Engineer: A lysine stands out from a helix of our target, a gammaproteobacterial protein with an N-acetyltransferase domain.

Target sequence: MTNKVIIRSAETRDIAAVLPLMHKLAEFEGYRHQFKVTASSLRTIIEQNNDTGIVVADSADAIVGYLAYYYLPFTYDLSPWLVIKELFVCANARNRGVGQALFAQARHLCASKGGHKIKWEVLTQNHNAQRFYQRCGAQLEDEWRIMSLRVPPA

Starting nanobody, numbered sequentially: QVKLQESGGGLVQPGESLTLSCAVSVRDFSKLYLGWYRQAPGKQREMVASIGFEGDTLYLDSVKGRFTVSRDNTKNTVKLQMNSLKPEDTAIYYCNASEKINGVIVDYWGQGTQVTVSS

A model of the two together, with the target as the first chain:
Amino acid sequence: MTNKVIIRSAETRDIAAVLPLMHKLAEFEGYRHQFKVTASSLRTIIEQNNDTGIVVADSADAIVGYLAYYYLPFTYDLSPWLVIKELFVCANARNRGVGQALFAQARHLCASKGGHKIKWEVLTQNHNAQRFYQRCGAQLEDEWRIMSLRVPPA
Amino acid sequence: QVKLQESGGGLVQPGESLTLSCAVSVRDFSKLYLGWYRQAPGKQREMVASIGFEGDTLYLDSVKGRFTVSRDNTKNTVKLQMNSLKPEDTAIYYCNASEKINGVIVDYWGQGTQVTVSS
């Protein structure tokens, strides 16, 4: 029997399922030492559901993926660009269209606020993810560089 | 291929302790993300504790302070020390390991071990 996957906004009852996925992603993506997300901080994000939000892929038996996003507070065209900050899909759900469905929900969220652009980052060596995104209609932007500067602790 | 075998479950009285152990058969244990999940009758499986490559841990709020997860990279084991056990902790406990293969995070599960805390 094939279980239906429901794409929906996260609720506070989802925190216990989502937080381990976020921690796991941080571990494998190499930013675990900087990971400070807690059940309390997730509750704040979920309850406010304002400029930052989380979408879950709910397979009835488990949360099998999530998408964390925010809207840019200022854009040169004054539209609310959506930034995908994290996207995780469990391996056993990857061939069931869950990633595409999470992207479709991000497009819906962006459009519902009058926005027309979604931006995100992908590792340069992750060619499989880049090909997937391009099949979903994304374009690599290569005229700009992302710059960063470390700010020492106070 | 990663294989996991749990041990240490059983029947105990409230307030007692148990240690669960999971033996992991794998080529490189040091790159596994490890954890313990549990499933009580009629409930969804939930993460209880997890431990990363360098020992950073995450706990379910209801077990924090009572349970301790640890890993031994020389014996390829992950353990869950469960103290001050309550009837609400009654469940099948599953060992979980994750690895990254070709950019994909893959999970492996043990068969589970029953923990029963009498009321």
């Amino acid at each position: 029997m094939t279980n239906k996957v429901i794409i929906r906004s996260a609720e506070t009852r989802d925190i216990a399922a989502v937080l381990p996925l976020m921690h796991k992603l941080a571990e494998f993506e190499g930013y675990r030492h900087q990971f400070k997300v807690t059940a309390s901080s997730l509750r704040t994000i979920i309850e406010q559901n304002n400029d930052t939000g989380i979408v879950v892929a709910d397979s009835a038996d488990a949360i099998v993926g999530y998408l964390a996003y925010y809207y840019l507070p200022f854009t040169y065209d004054l539209s609310p660009w959506l930034v995908i900050k994290e996207l995780f899909v469990c391996a056993n759900a990857r061939n069931r269209g869950v990633g595409q469905a999470l992207f479709a929900q991000a497009r819906h969220l962006c459009a519902s606020k009058g926005g027309h652009k979604i931006k995100w980052e992908v590792l340069t060596q992750n060619h499989n993810a880049q090909r997937f995104y391009q099949r979903c209609g994304a374009q690599l932007e290569d005229e700009w560089r992302i710059m960063s500067l470390r700010v020492p602790p106070a | 291929q990663v294989k996991l075998q749990e041990s240490g479950g059983g029947l105990v009285q409230p307030g007692e302790s148990l240690t669960l152990s999971c033996a992991v058969s794998v080529r490189d244990f040091s790159k596994l993300y490890l954890g313990w999940y549990r499933q009580a009758p009629g409930k969804q499986r939930e993460m209880v504790a997890s431990i990363g490559f360098e020992g950073d841990t995450l706990y379910l709020d209801s077990v924090k302070g009572r349970f301790t997860v640890s890993r031994d990279n020389t014996k390829n084991t992950v353990k869950l020390q469960m103290n001050s056990l309550k009837p609400e902790d009654t469940a099948i406990y599953y060992c979980n390991a994750s690895e990254k293969i070709n950019g994909v995070i893959v999970d492996y599960w043990g068969q589970g071990t029953q923990v029963t805390v009498s009321s």

What surrounds that lysine?

Analyst: The target's K24 has H23, E27 and F28 nearby, with E29 and R32 beyond. All structures and binding effects here are predictions, not measurements.

Engineer: Each swap alters the parent, the best nanobody so far. Its Y33 rests against target H23, K24, E27 and F28, hydrogen-bonding to H23, and its D107 forms a salt bridge with K24. How would you classify Y33L with D107Y?

Analyst: Strongly affinity-reducing, by prediction. No reliable pose emerges. Losing the ring, the charge or both could be responsible.

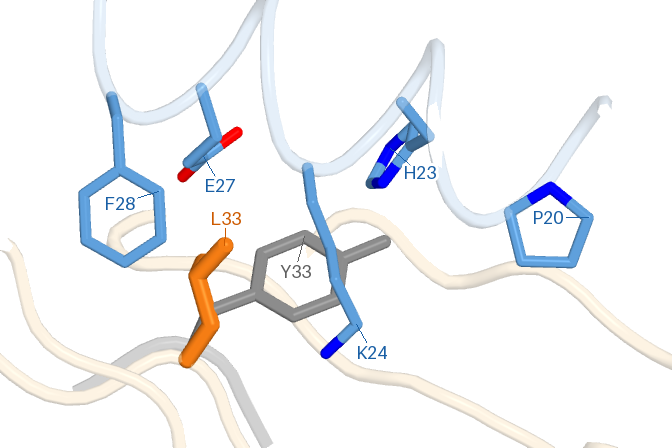
Y33L beside target H23, K24, E27 and F28, with the old side chain gray, the new one orange and the target blue. Only one of the repeated predictions is pictured each time, with dashes for its possible hydrogen bonds; the description keeps to bonds found in a majority of the models.

Engineer: Binder K100 touches target F28 and pairs with E29. Would K100F with D107Q beat the parent?

Analyst: Probably not; it is predicted to fall far short. Its placement is uncertain, plausibly because two salt bridges disappear together.

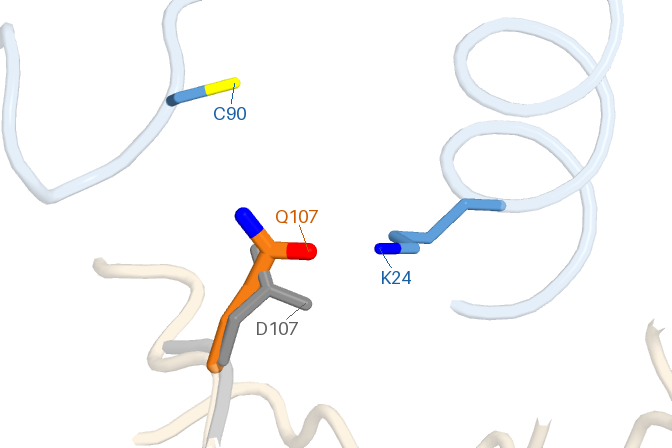
D107Q near target K24 and C90, with the variant laid onto the parent's pose.

Engineer: Binder G52 grazes target E27, while S98 hydrogen-bonds to K24 and touches F28. Your estimate for G52N with S98N?

Analyst: It weakens binding, by this estimate. N98 keeps those contacts, N52 bonds to E27, and binder Y37 and N96 reach K24. But binder F53 loses its backbone bond to E27, so a side chain at 52 may displace that loop.

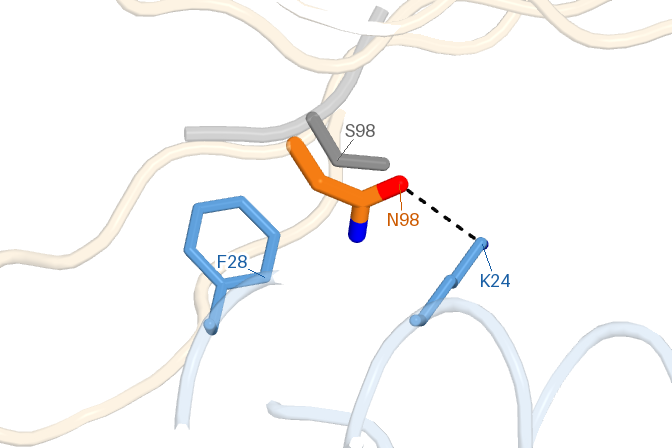
S98N against target K24 and F28.

Engineer: Binder Y33 lies along the helix, and G103 has no steady contact. Does Y33H with G103Y make a weaker binder?

Analyst: No, a stronger one in the prediction, and it becomes the parent. H33 leaves target H23 and hydrogen-bonds to E27, while binder D56 picks up H23. Y103 settles against target L123, Q125 and N126. That added surface may help, though neither swap is isolated.

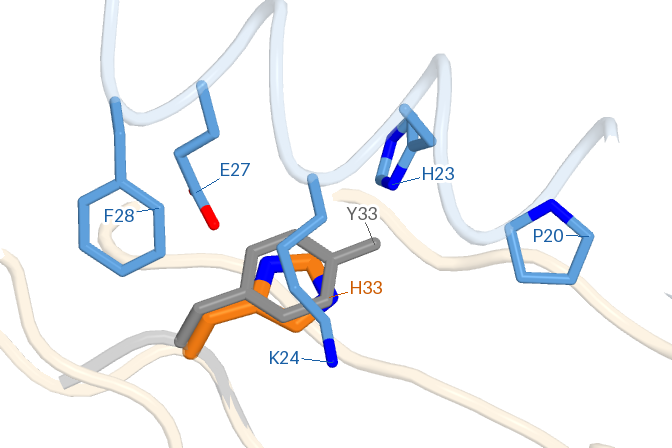
Y33H among target H23, K24, E27 and F28.

Engineer: Binder V104 touches target A91 and R94, and D107 still pairs with K24. True or false: V104F with D107K strengthens binding.

Analyst: False; predicted binding gets much weaker, without a dependable pose. A lysine facing K24 would repel it, and phenylalanine may be too bulky.

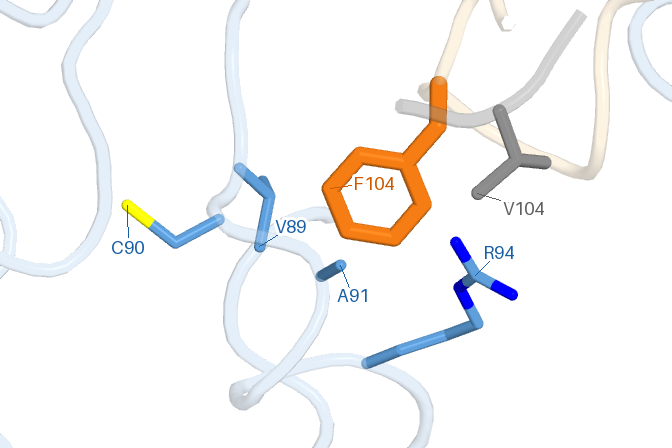
V104F near target C90, A91 and R94.

Engineer: How would you classify G52N with Y103R, replacing the glycine beside target E27 and the ring on L123, Q125 and N126?

Analyst: Heavily affinity-reducing, as modelled. R103 reaches only N126, suggesting that a ring covers this patch better. N52 bonds to E27, but binder H33 and F53 lose their bonds there.

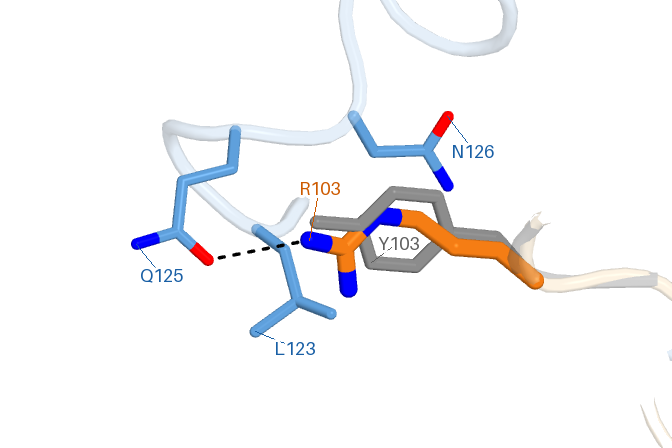
Y103R beside target L123, Q125 and N126.

Engineer: Binder S98 and D107 both hold target K24. Would S98Q with D107Y beat the parent?

Analyst: Probably not; the prediction is far worse, with no trustworthy arrangement. Larger, neutral side chains may crowd the lysine without balancing its charge.

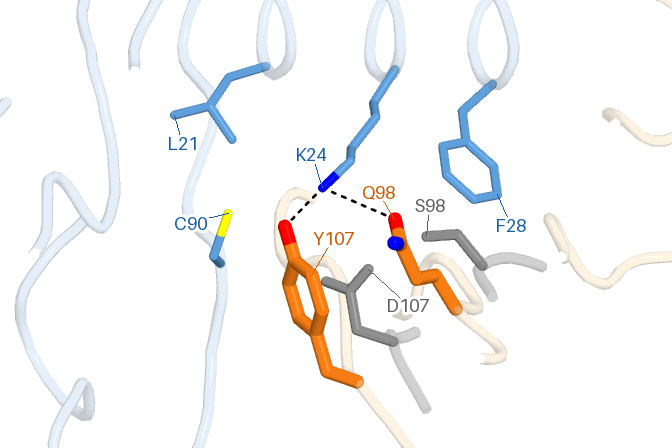
S98Q and D107Y around target K24, F28 and C90.

Engineer: K100V with D107A removes the binder's salt bridges to target E29 and K24. Your best estimate?

Analyst: It weakens binding greatly, by this estimate. The nanobody docks differently, with V100 against target G97, Q100 and A101, and A107 at N3. Those charges may help fix its original orientation.

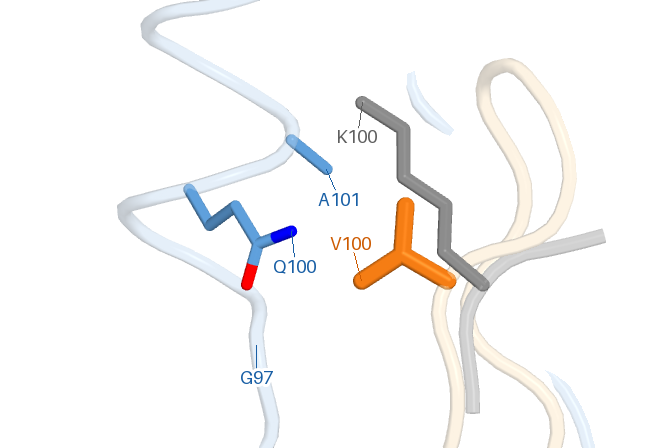
K100V near target G97, Q100 and A101, with the old binder laid onto the new pose.

Engineer: Binder G52 skims target E27, and K100 bonds to F28's backbone and pairs with E29. Does G52N with K100E weaken binding?

Analyst: Yes, it is predicted to be much weaker, and the pose is unresolved. Glutamate would face E29's like charge, though N52 may share the blame.

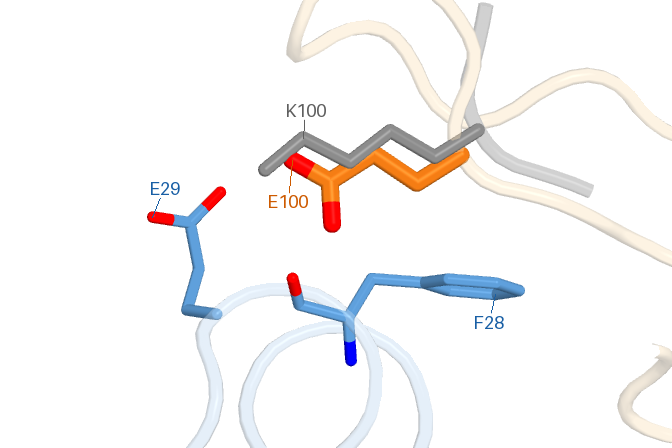
K100E by target F28 and E29, with the variant laid onto the parent's pose.

Engineer: Binder K31 only brushes target F28, while D107 pairs with K24. True or false: K31I with D107W strengthens binding.

Analyst: False; computed binding drops sharply, and no convincing complex forms. Since K31 contributes little contact, I suspect the bulky replacement for aspartate.

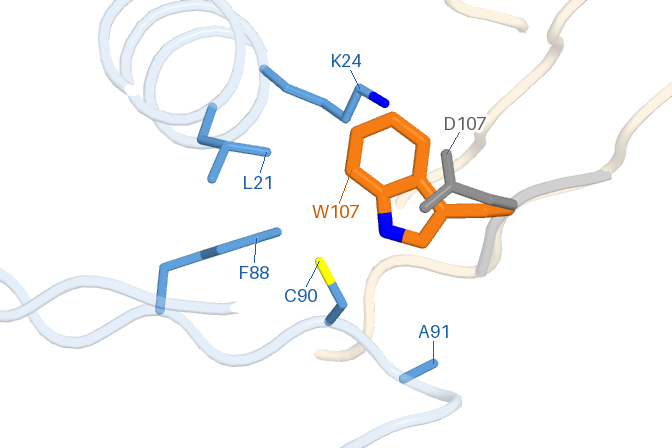
D107W near target K24, F88 and C90, with the variant laid onto the parent's pose.

Engineer: Binder D56 bonds to target H23 and pairs with R32, and S98 bonds to K24. How would you classify D56Y with S98D?

Analyst: Affinity-enhancing, by prediction, so both carry forward. Y56 lies against target R32 and H33. D98 takes over the K24 salt bridge from D107, plausibly a good fit of charge to site. Binder Y37, Q39 and Q44 gain hydrogen bonds to target K24, D61 and D58, respectively. The credit can't be divided.

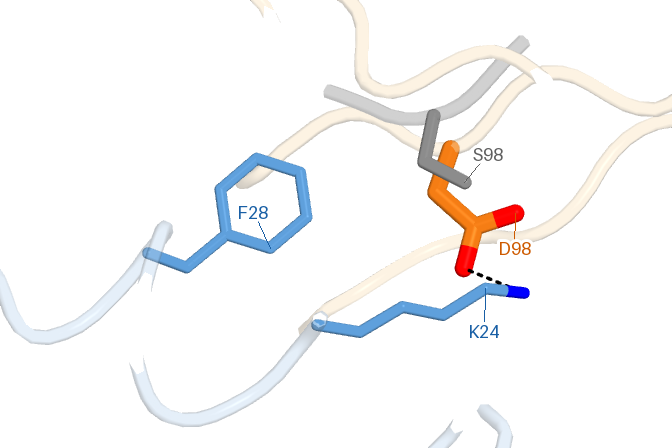
S98D against target K24 and F28.

Engineer: Binder H33 bonds to target E27 and touches K24 and F28, while L58 touches L19, P20 and H23. Would H33Y with L58H beat this parent?

Analyst: Most likely, yes, by prediction, and it becomes the parent. The restored tyrosine spans target H23, K24, E27 and F28. H58 keeps H23 and hydrogen-bonds to R32, while binder D107 now engages target C90 and N92. Broader ring contact and the new bonds may both help.

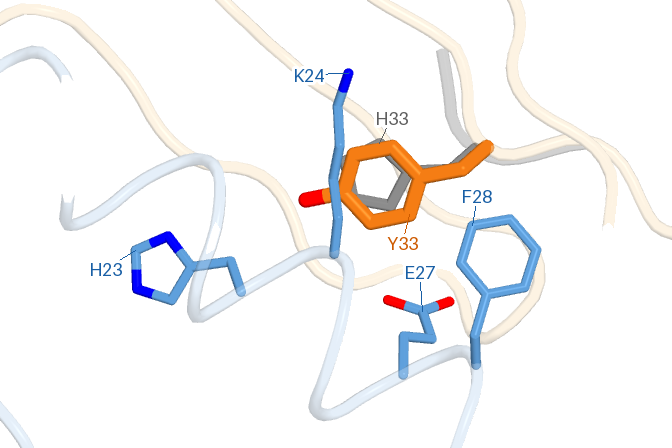
H33Y against target H23, K24, E27 and F28.

Engineer: Binder F53 contacts target E27 and F28, and D107 hydrogen-bonds to N92. Your estimate for F53W with D107E?

Analyst: It weakens binding considerably, by this estimate. W53 keeps the same contacts, but E107 retains only C90. Charge alone seems insufficient; aspartate's shorter reach may matter.

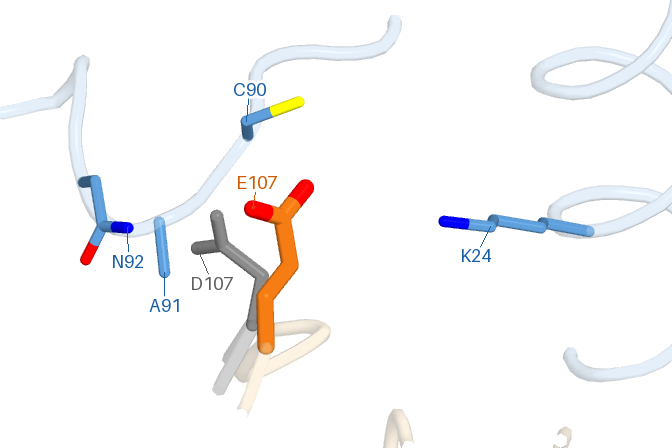
D107E near target K24, C90 and N92.

Engineer: Binder N96 bonds to target K24, and D107 to N92. Does N96T with D107H make a weaker binder?

Analyst: Yes, far weaker in the prediction. T96 has no stable partner, H107 merely grazes K24, and binder Y37 loses K24 too. The polar network appears to unravel.

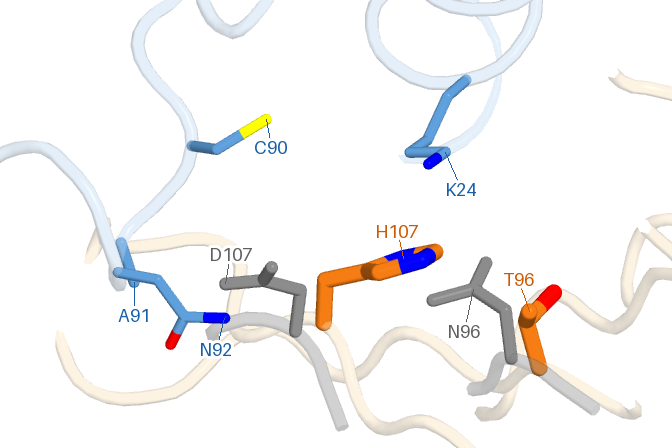
N96T and D107H around target K24, C90 and N92.

Engineer: Binder D98 pairs with target K24, and Y103 covers L123, Q125 and N126. True or false: D98H with Y103S strengthens binding.

Analyst: False; predicted binding gets much weaker. H98 offers K24 a hydrogen bond in place of the salt bridge, and S103 reaches only N126. Lost charge and lost surface could both contribute.

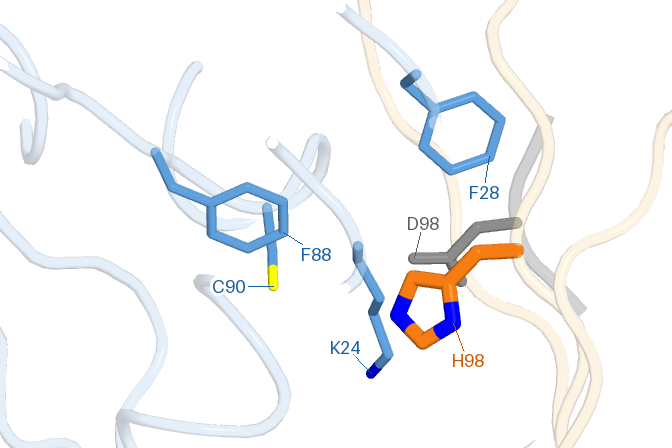
D98H near target K24, F28 and F88.

Engineer: Which design is best overall?

Analyst: The current parent, carrying D56Y, L58H, S98D and G103Y, with Y33 restored. It is predicted to bind far better than the start, with a confidently modelled interface.

Its sequence: QVKLQESGGGLVQPGESLTLSCAVSVRDFSKLYLGWYRQAPGKQREMVASIGFEGYTHYLDSVKGRFTVSRDNTKNTVKLQMNSLKPEDTAIYYCNADEKINYVIVDYWGQGTQVTVSS

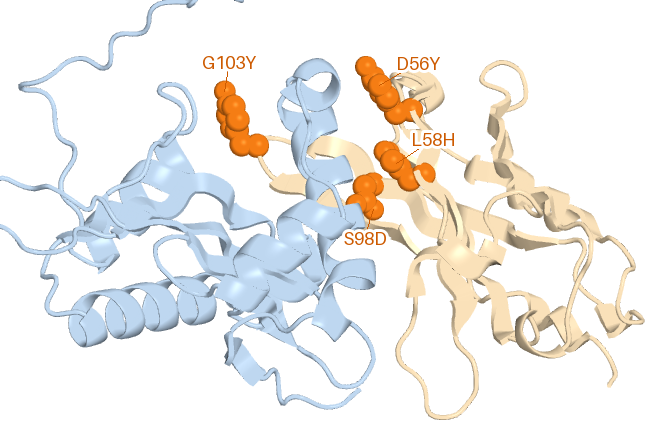
The final complex, with the target pale blue, the binder pale orange and side chains that differ from the start as orange spheres.

Engineer: What does this target want from a binder?

Analyst: The predictions favor surrounding target K24 with an aspartate at binder 98 and hydrogen-bonding partners at 37 and 96. They favor aromatic rings at binder 33 and 53 along the helix, lysine at 100 facing target E29, tyrosine at 103 over L123 to N126, and tyrosine at 56 and histidine at 58 beside R32.

They also favor keeping binder D107: every variant replacing it fares far worse, even with glutamate. They disfavor asparagine at binder 52, losing the positive charge at 100, and trading away the ring at 103. Swaps always come in pairs, so each single-position preference remains an inference.